# Changing a nanobody against a NadR/Ttd14 AAA domain-containing protein

Target, a bacterial NadR/Ttd14 AAA domain-containing protein: MAGNLKVGVVGACGTGKSELVTRLKKRGIDAHHIAQEHSYTPHMWQIVTNPDILIYLKVSFNVSLERKNFNLTFDEFNEQLQRLRHAEAHADLIINTDSLTPDEVFEDVMTSLLEI

Starting nanobody, numbered sequentially along the chain: QVQLQESGGGLVMTGGSLRLSCAVSGRVFFIQDLAWFRQAPGKEREFVSGMIWGSGSTYSADSVKDRFTISRDKTKNTVYLQMNSLKPEDTAVYYCAATPETNSGGRYSSDFYRYWGQGTQVTVSS

The two are predicted to dock like this:
Amino acid sequence: MAGNLKVGVVGACGTGKSELVTRLKKRGIDAHHIAQEHSYTPHMWQIVTNPDILIYLKVSFNVSLERKNFNLTFDEFNEQLQRLRHAEAHADLIINTDSLTPDEVFEDVMTSLLEI
Amino acid sequence: QVQLQESGGGLVMTGGSLRLSCAVSGRVFFIQDLAWFRQAPGKEREFVSGMIWGSGSTYSADSVKDRFTISRDKTKNTVYLQMNSLKPEDTAVYYCAATPETNSGGRYSSDFYRYWGQGTQVTVSS
């Protein structure tokens, strides 16, 4: 049962990491958002949290801008992606969020976690 | 980590049949799509047939859709490619590939698949 497993959530700005983690915690899941996109250490997610299940939330640059309505440059976005490369390569589940609402992201994650 | 291992390749005459297997191991719970690709010498790797893991829905390249069928055995975590009415142009290394990524608009592209097997050779002779 996934309730005893530590779940880590990573992703670039605009992916809704904090929203997903909040909803997962309300369901009793030991969930942690990890600010890997801001770390110079590629495997910081492993050092700090070492989750049993790693979830990567993916977003395109343009959708990220629309969601956050802030001045993130393309170069700054790509720097976040670079910092996330190790986590992406080790992710157990990758959710492409471009066309999904926060509710749909949560439901997709819950569906996957319940099959454990 | 997910590991994929193909088997069942070999030499077969034109018009014959082969059944390829892909054994899936590791963290299989998170696989979203699984597909077969093939690569003939000097050519790009091309999509053959795939399956949406959760629903079991299948999709195939037009060139093989009437001859090849993808299926799975959930109890063994094994996916099959039944290849009938084989032609010399089907000669290739066949690869099993899988992705943990949801909502892939690029199911036909090798770029969207994370995990790859080593490949199994299929040779169709006259």

All structures and binding outcomes here are computed rather than measured.

## R114W

Does R114W improve binding, or is it a liability?

Prediction: It's a major liability compared with the reference, the best design so far. In CDR3, R114 hydrogen-bonds to the backbone of target E88 and A89. Tryptophan yields no reliable binding pose, perhaps because its rigid ring cannot reproduce those bonds.

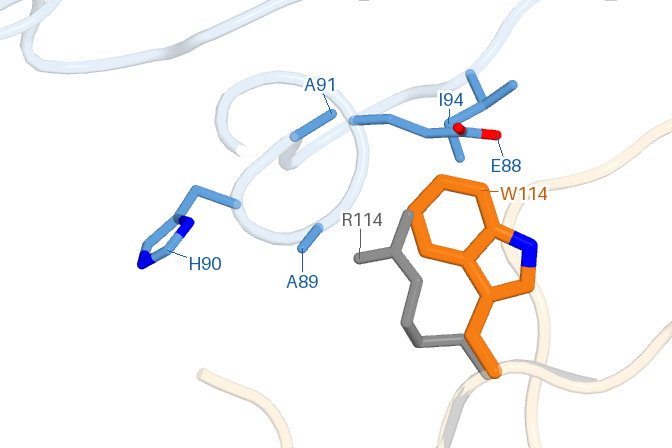
R114W overlaid on the reference pose near target E88 and A89, with the old side chain gray, the new one orange and target residues blue. Only one of the repeated predictions is pictured each time, with dashes for its possible hydrogen bonds; the description keeps to bonds found in a majority of the models.

## F29R/T102E/Y115R

Does F29R/T102E/Y115R help or harm binding?

Prediction: It harms it badly, and the placement becomes uncertain. In the reference, CDR1's F29 rests on target I116, while CDR3's Y115 grazes target A91. Binder T102 hydrogen-bonds to the target strand at I94 and N96. A charge may fit poorly there, but no single change can be blamed.

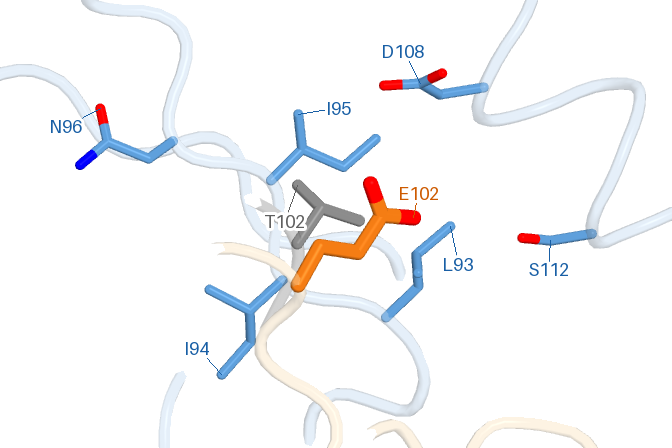
T102E with target I94, I95, N96 and D108.

## R27H

Does R27H improve binding to the target?

Prediction: No, it makes binding far worse. CDR1's R27 forms a salt bridge with target D92 and a hydrogen bond to the backbone of target D52. Histidine, shorter and mostly uncharged, probably cannot replace these links, and no convincing complex emerges.

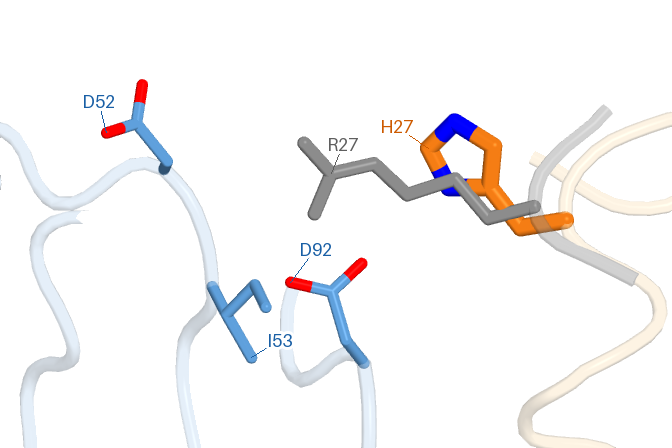
R27H with target D52, I53 and D92.

## F30Y/Y115T

Is F30Y/Y115T expected to be affinity-enhancing or affinity-reducing?

Prediction: Strongly reducing, with no dependable pose. CDR1's F30 sits in a largely hydrophobic patch that includes target I53, L93, L113 and I116. Burying a hydroxyl there could be costly, although losing the ring of binder Y115 may also matter.

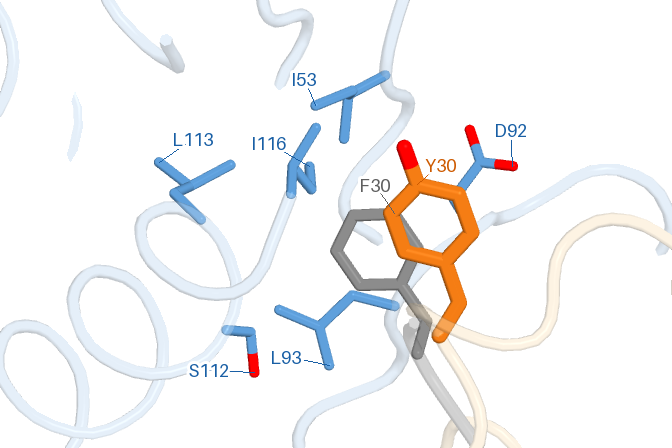
F30Y with target I53, L93, L113 and I116.

## F29N/E101A

Does F29N/E101A improve binding, or is it a liability?

Prediction: Neither; it's about neutral, so the reference stays. Binder position 29 trades contact with target I116 for packing and a hydrogen bond to the backbone of target E115. In CDR3, A101 still touches target I94 but lacks E101's salt bridge to target K58. The effects may cancel, or both may be small.

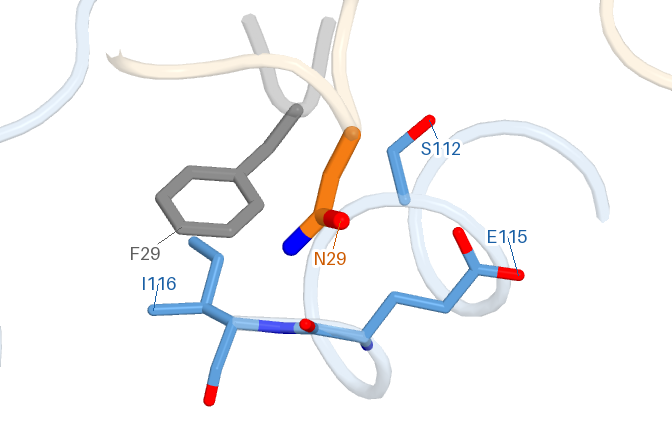
F29N with target S112, E115 and I116.

## F30Y/P100I/Y115F

Does F30Y/P100I/Y115F help or harm binding?

Prediction: It harms it greatly, leaving the binding mode unresolved. The changes affect binder F30 in the hydrophobic patch, the peripheral Y115, and CDR3's P100, which pairs backbone to backbone with target I94. Suspicion falls again on F30Y, but it is not tested alone.

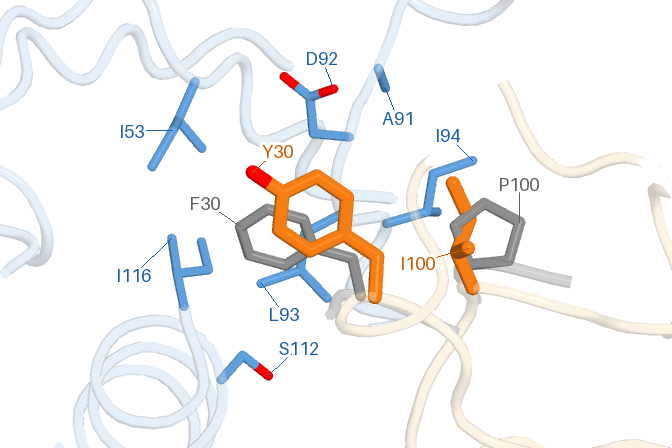
F30Y and P100I with target I53, L93, I94 and I116.

## P100N

Does P100N improve binding to the target?

Prediction: Yes, and this candidate becomes the reference. N100 keeps the backbone pairing with target I94 and adds hydrogen bonds to the backbone of target A91 and D92. Its amide can donate bonds that proline cannot, which plausibly explains the gain. Binder R114 also shifts, exchanging its bonds to the target backbone for a salt bridge with target E88, despite nearing the positive target K58.

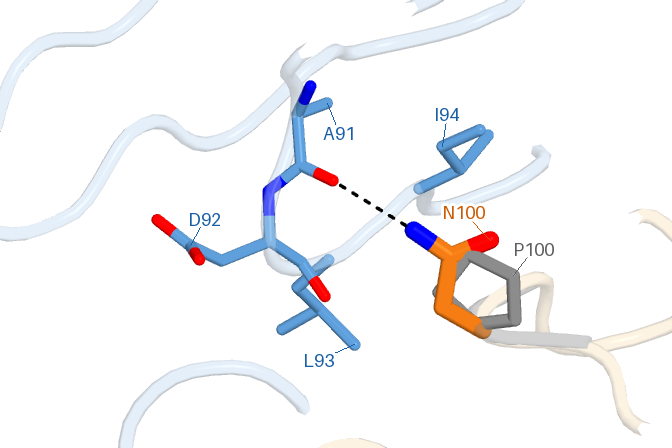
P100N with target A91, D92, L93 and I94.

## R27Q/R114L

Is R27Q/R114L expected to be affinity-enhancing or affinity-reducing?

Prediction: Sharply reducing, and the nanobody cannot be placed reliably. Neutral side chains cannot form the salt bridges from binder R27 to target D92 and binder R114 to target E88. This fits the earlier losses at each arginine.

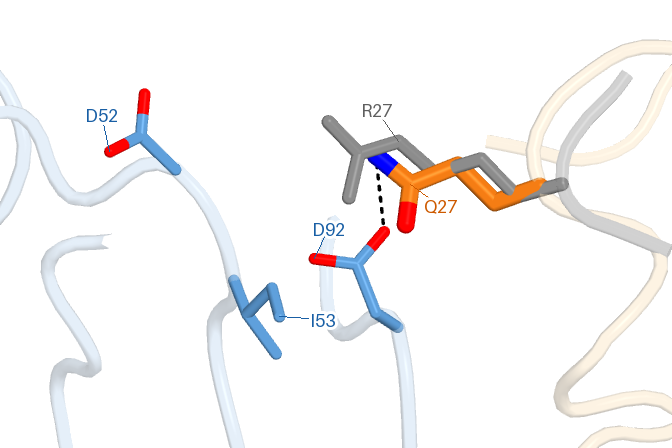
R27Q with target D52, I53 and D92.

## F29Q/S110E

Does F29Q/S110E improve binding, or is it a liability?

Prediction: It improves binding, and both changes carry forward. Q29 lies against target E115 as well as I116, so a long polar side chain may suit this helix end. CDR3 position 110 has no lasting target contact before or after. Binder E101 and T102 gain hydrogen bonds to target N96, while T102 loses one to target I94. Neither change can take sole credit.

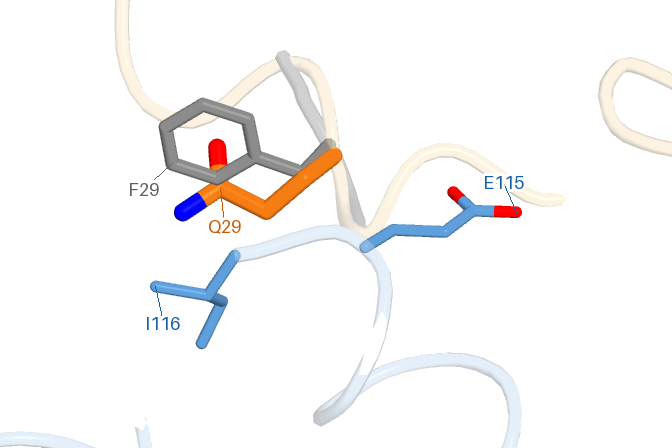
F29Q with target E115 and I116.

## R27S/F30M/N100D

Does R27S/F30M/N100D help or harm binding?

Prediction: It harms it severely, and no credible pose remains. Serine cannot form binder R27's salt bridge, and methionine replaces the F30 ring with a flexible chain. Aspartate lacks N100's amide donor and would bring negative charge near target D92. Any of these could contribute.

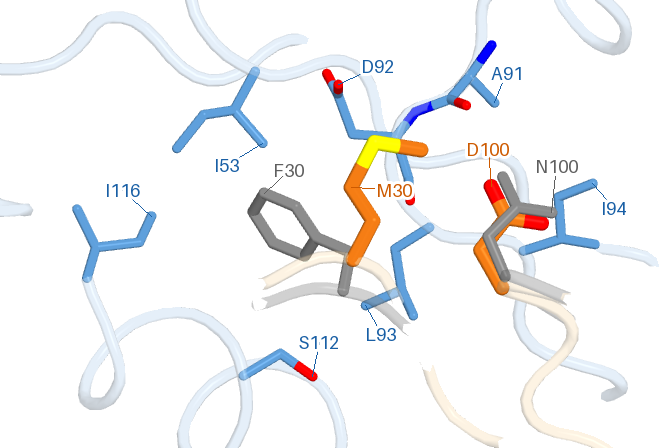
F30M and N100D overlaid on the reference pose near target I53, A91, D92 and I94.

## Y115D

Does Y115D improve binding to the target?

Prediction: No, it makes binding worse. Binder Y115 only brushes target A91, and aspartate makes no persistent contact. Yet binder E101 and T102 lose their newly gained bonds to target N96, suggesting that the tyrosine helps indirectly, perhaps by supporting CDR3's shape.

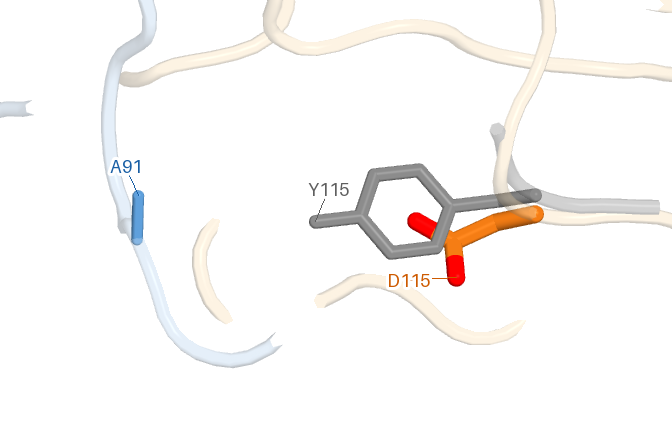
Y115D with target A91.

## Q29F/N103G

Is Q29F/N103G expected to be affinity-enhancing or affinity-reducing?

Prediction: Reducing. F29 touches target E115 and I116 just as Q29 does, and CDR3 position 103 has no stable target contact either way, so local contacts do not explain the drop. Farther off, the recently gained bonds from binder E101 and T102 to target N96 disappear again.

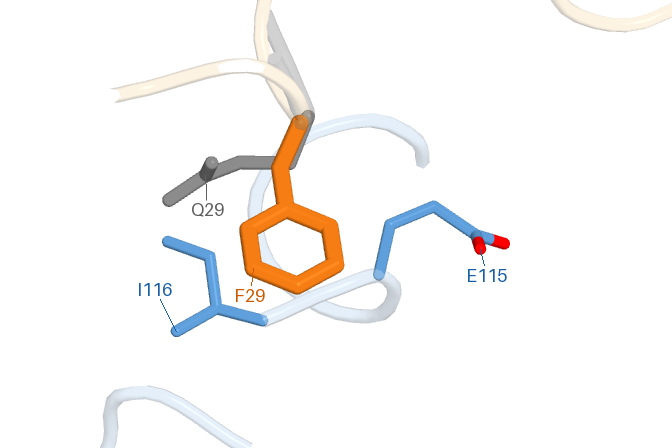
Q29F with target E115 and I116.

## Q32R/T99I/N103G

Does Q32R/T99I/N103G improve binding, or is it a liability?

Prediction: It improves binding, and all three changes enter the reference. In CDR1, Q32 rests on target L93, whereas R32 forms a salt bridge with D108 and a hydrogen bond with S112 on the target helix. In CDR3, position 99 still makes no steady contact, and G103 just reaches target N96.

Binder T102 now pairs with the backbone of target N96 and hydrogen-bonds to D108, while binder Q29's backbone bonds to target S112. These gains appear to outweigh lost packing at binder N100 and a lost bond from E101 to target N96. R32 is the most visible contributor, but its effect is not isolated.

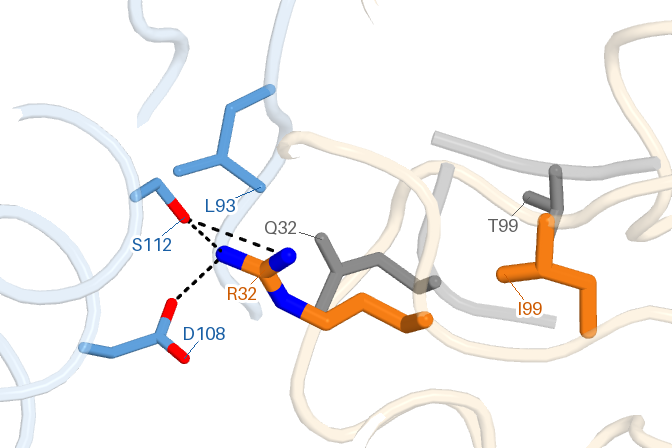
Q32R and T99I with target L93, D108 and S112.

## Q29A/N100G

Does Q29A/N100G help or harm binding?

Prediction: It harms it heavily, and the docking becomes unreliable. Alanine shortens the binder side chain lying along target S112, E115 and I116. Glycine removes the amide that bonds to target A91 and D92, and may also loosen CDR3.

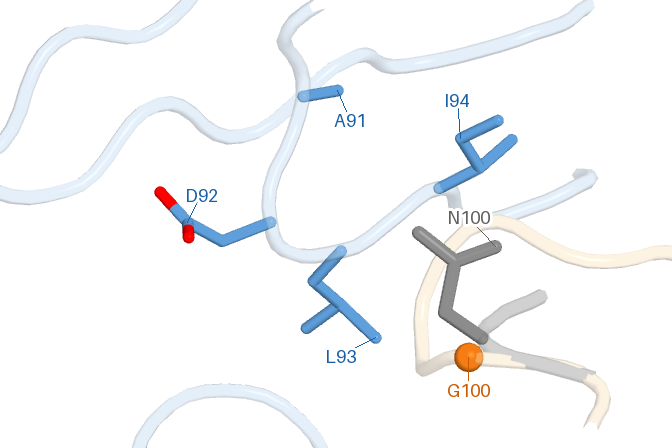
N100G overlaid on the reference pose near target A91, D92 and I94.

## N100T/G103Y/R114K

Does N100T/G103Y/R114K improve binding to the target?

Prediction: No, it makes binding much worse, with no well-defined complex. Threonine may not reach binder N100's partners, and tyrosine adds bulk beside target N96. Lysine keeps binder R114's charge but may miss its present hydrogen bond to the backbone of target A89. These effects cannot be separated.

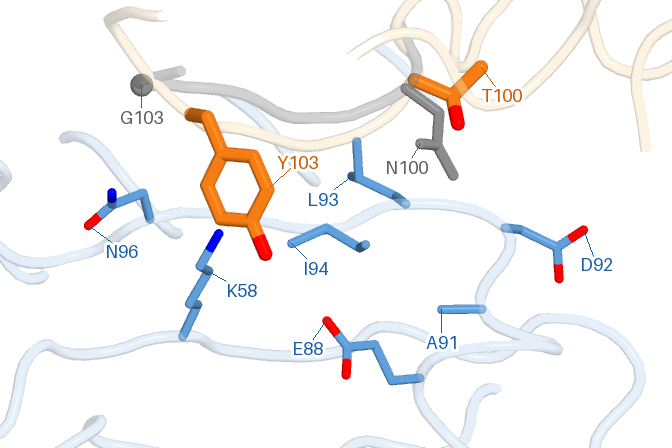
N100T and G103Y overlaid on the reference pose near target A91, D92, I94 and N96.

## What does this target want from a binder?

The best design carries F29Q/Q32R/T99I/P100N/N103G/S110E. It has a confidently modelled interface and is predicted to bind far better than the starting nanobody.

Its sequence: QVQLQESGGGLVMTGGSLRLSCAVSGRVQFIRDLAWFRQAPGKEREFVSGMIWGSGSTYSADSVKDRFTISRDKTKNTVYLQMNSLKPEDTAVYYCAAINETGSGGRYSEDFYRYWGQGTQVTVSS

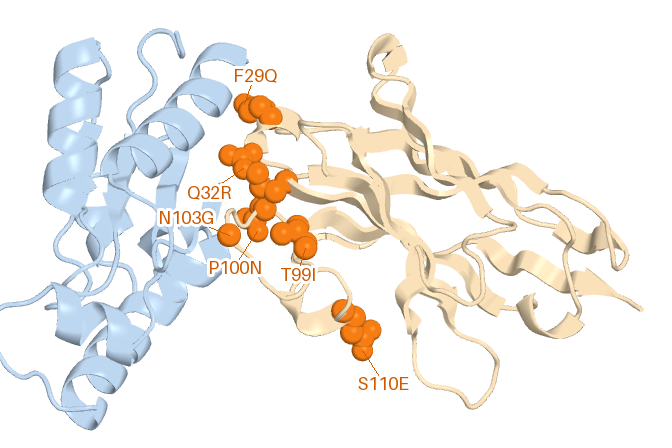
The final complex, with the target pale blue, the binder pale orange and side chains that differ from the start as orange spheres.

The predictions favor a CDR3 that pairs its backbone with the target strand at I94 and N96. Asparagine at binder position 100 adds bonds to the backbone of target A91 and D92, and threonine at 102 bonds to target D108. Binder E101 forms a salt bridge with target K58 but may be dispensable.

In CDR1, they favor phenylalanine at 30 against target I53 and L93, flanked by arginines at 27 and 32 that meet target D92 and D108. Binder position 29 accepts a polar amide near target E115, with glutamine in the best design.

The predictions argue most directly against replacing binder R27, R114 (which bonds to target A89) or Y115, since each has a single change that weakens modelled binding. Replacements of binder F30, N100 and T102 also fare badly, though only in combination with other changes.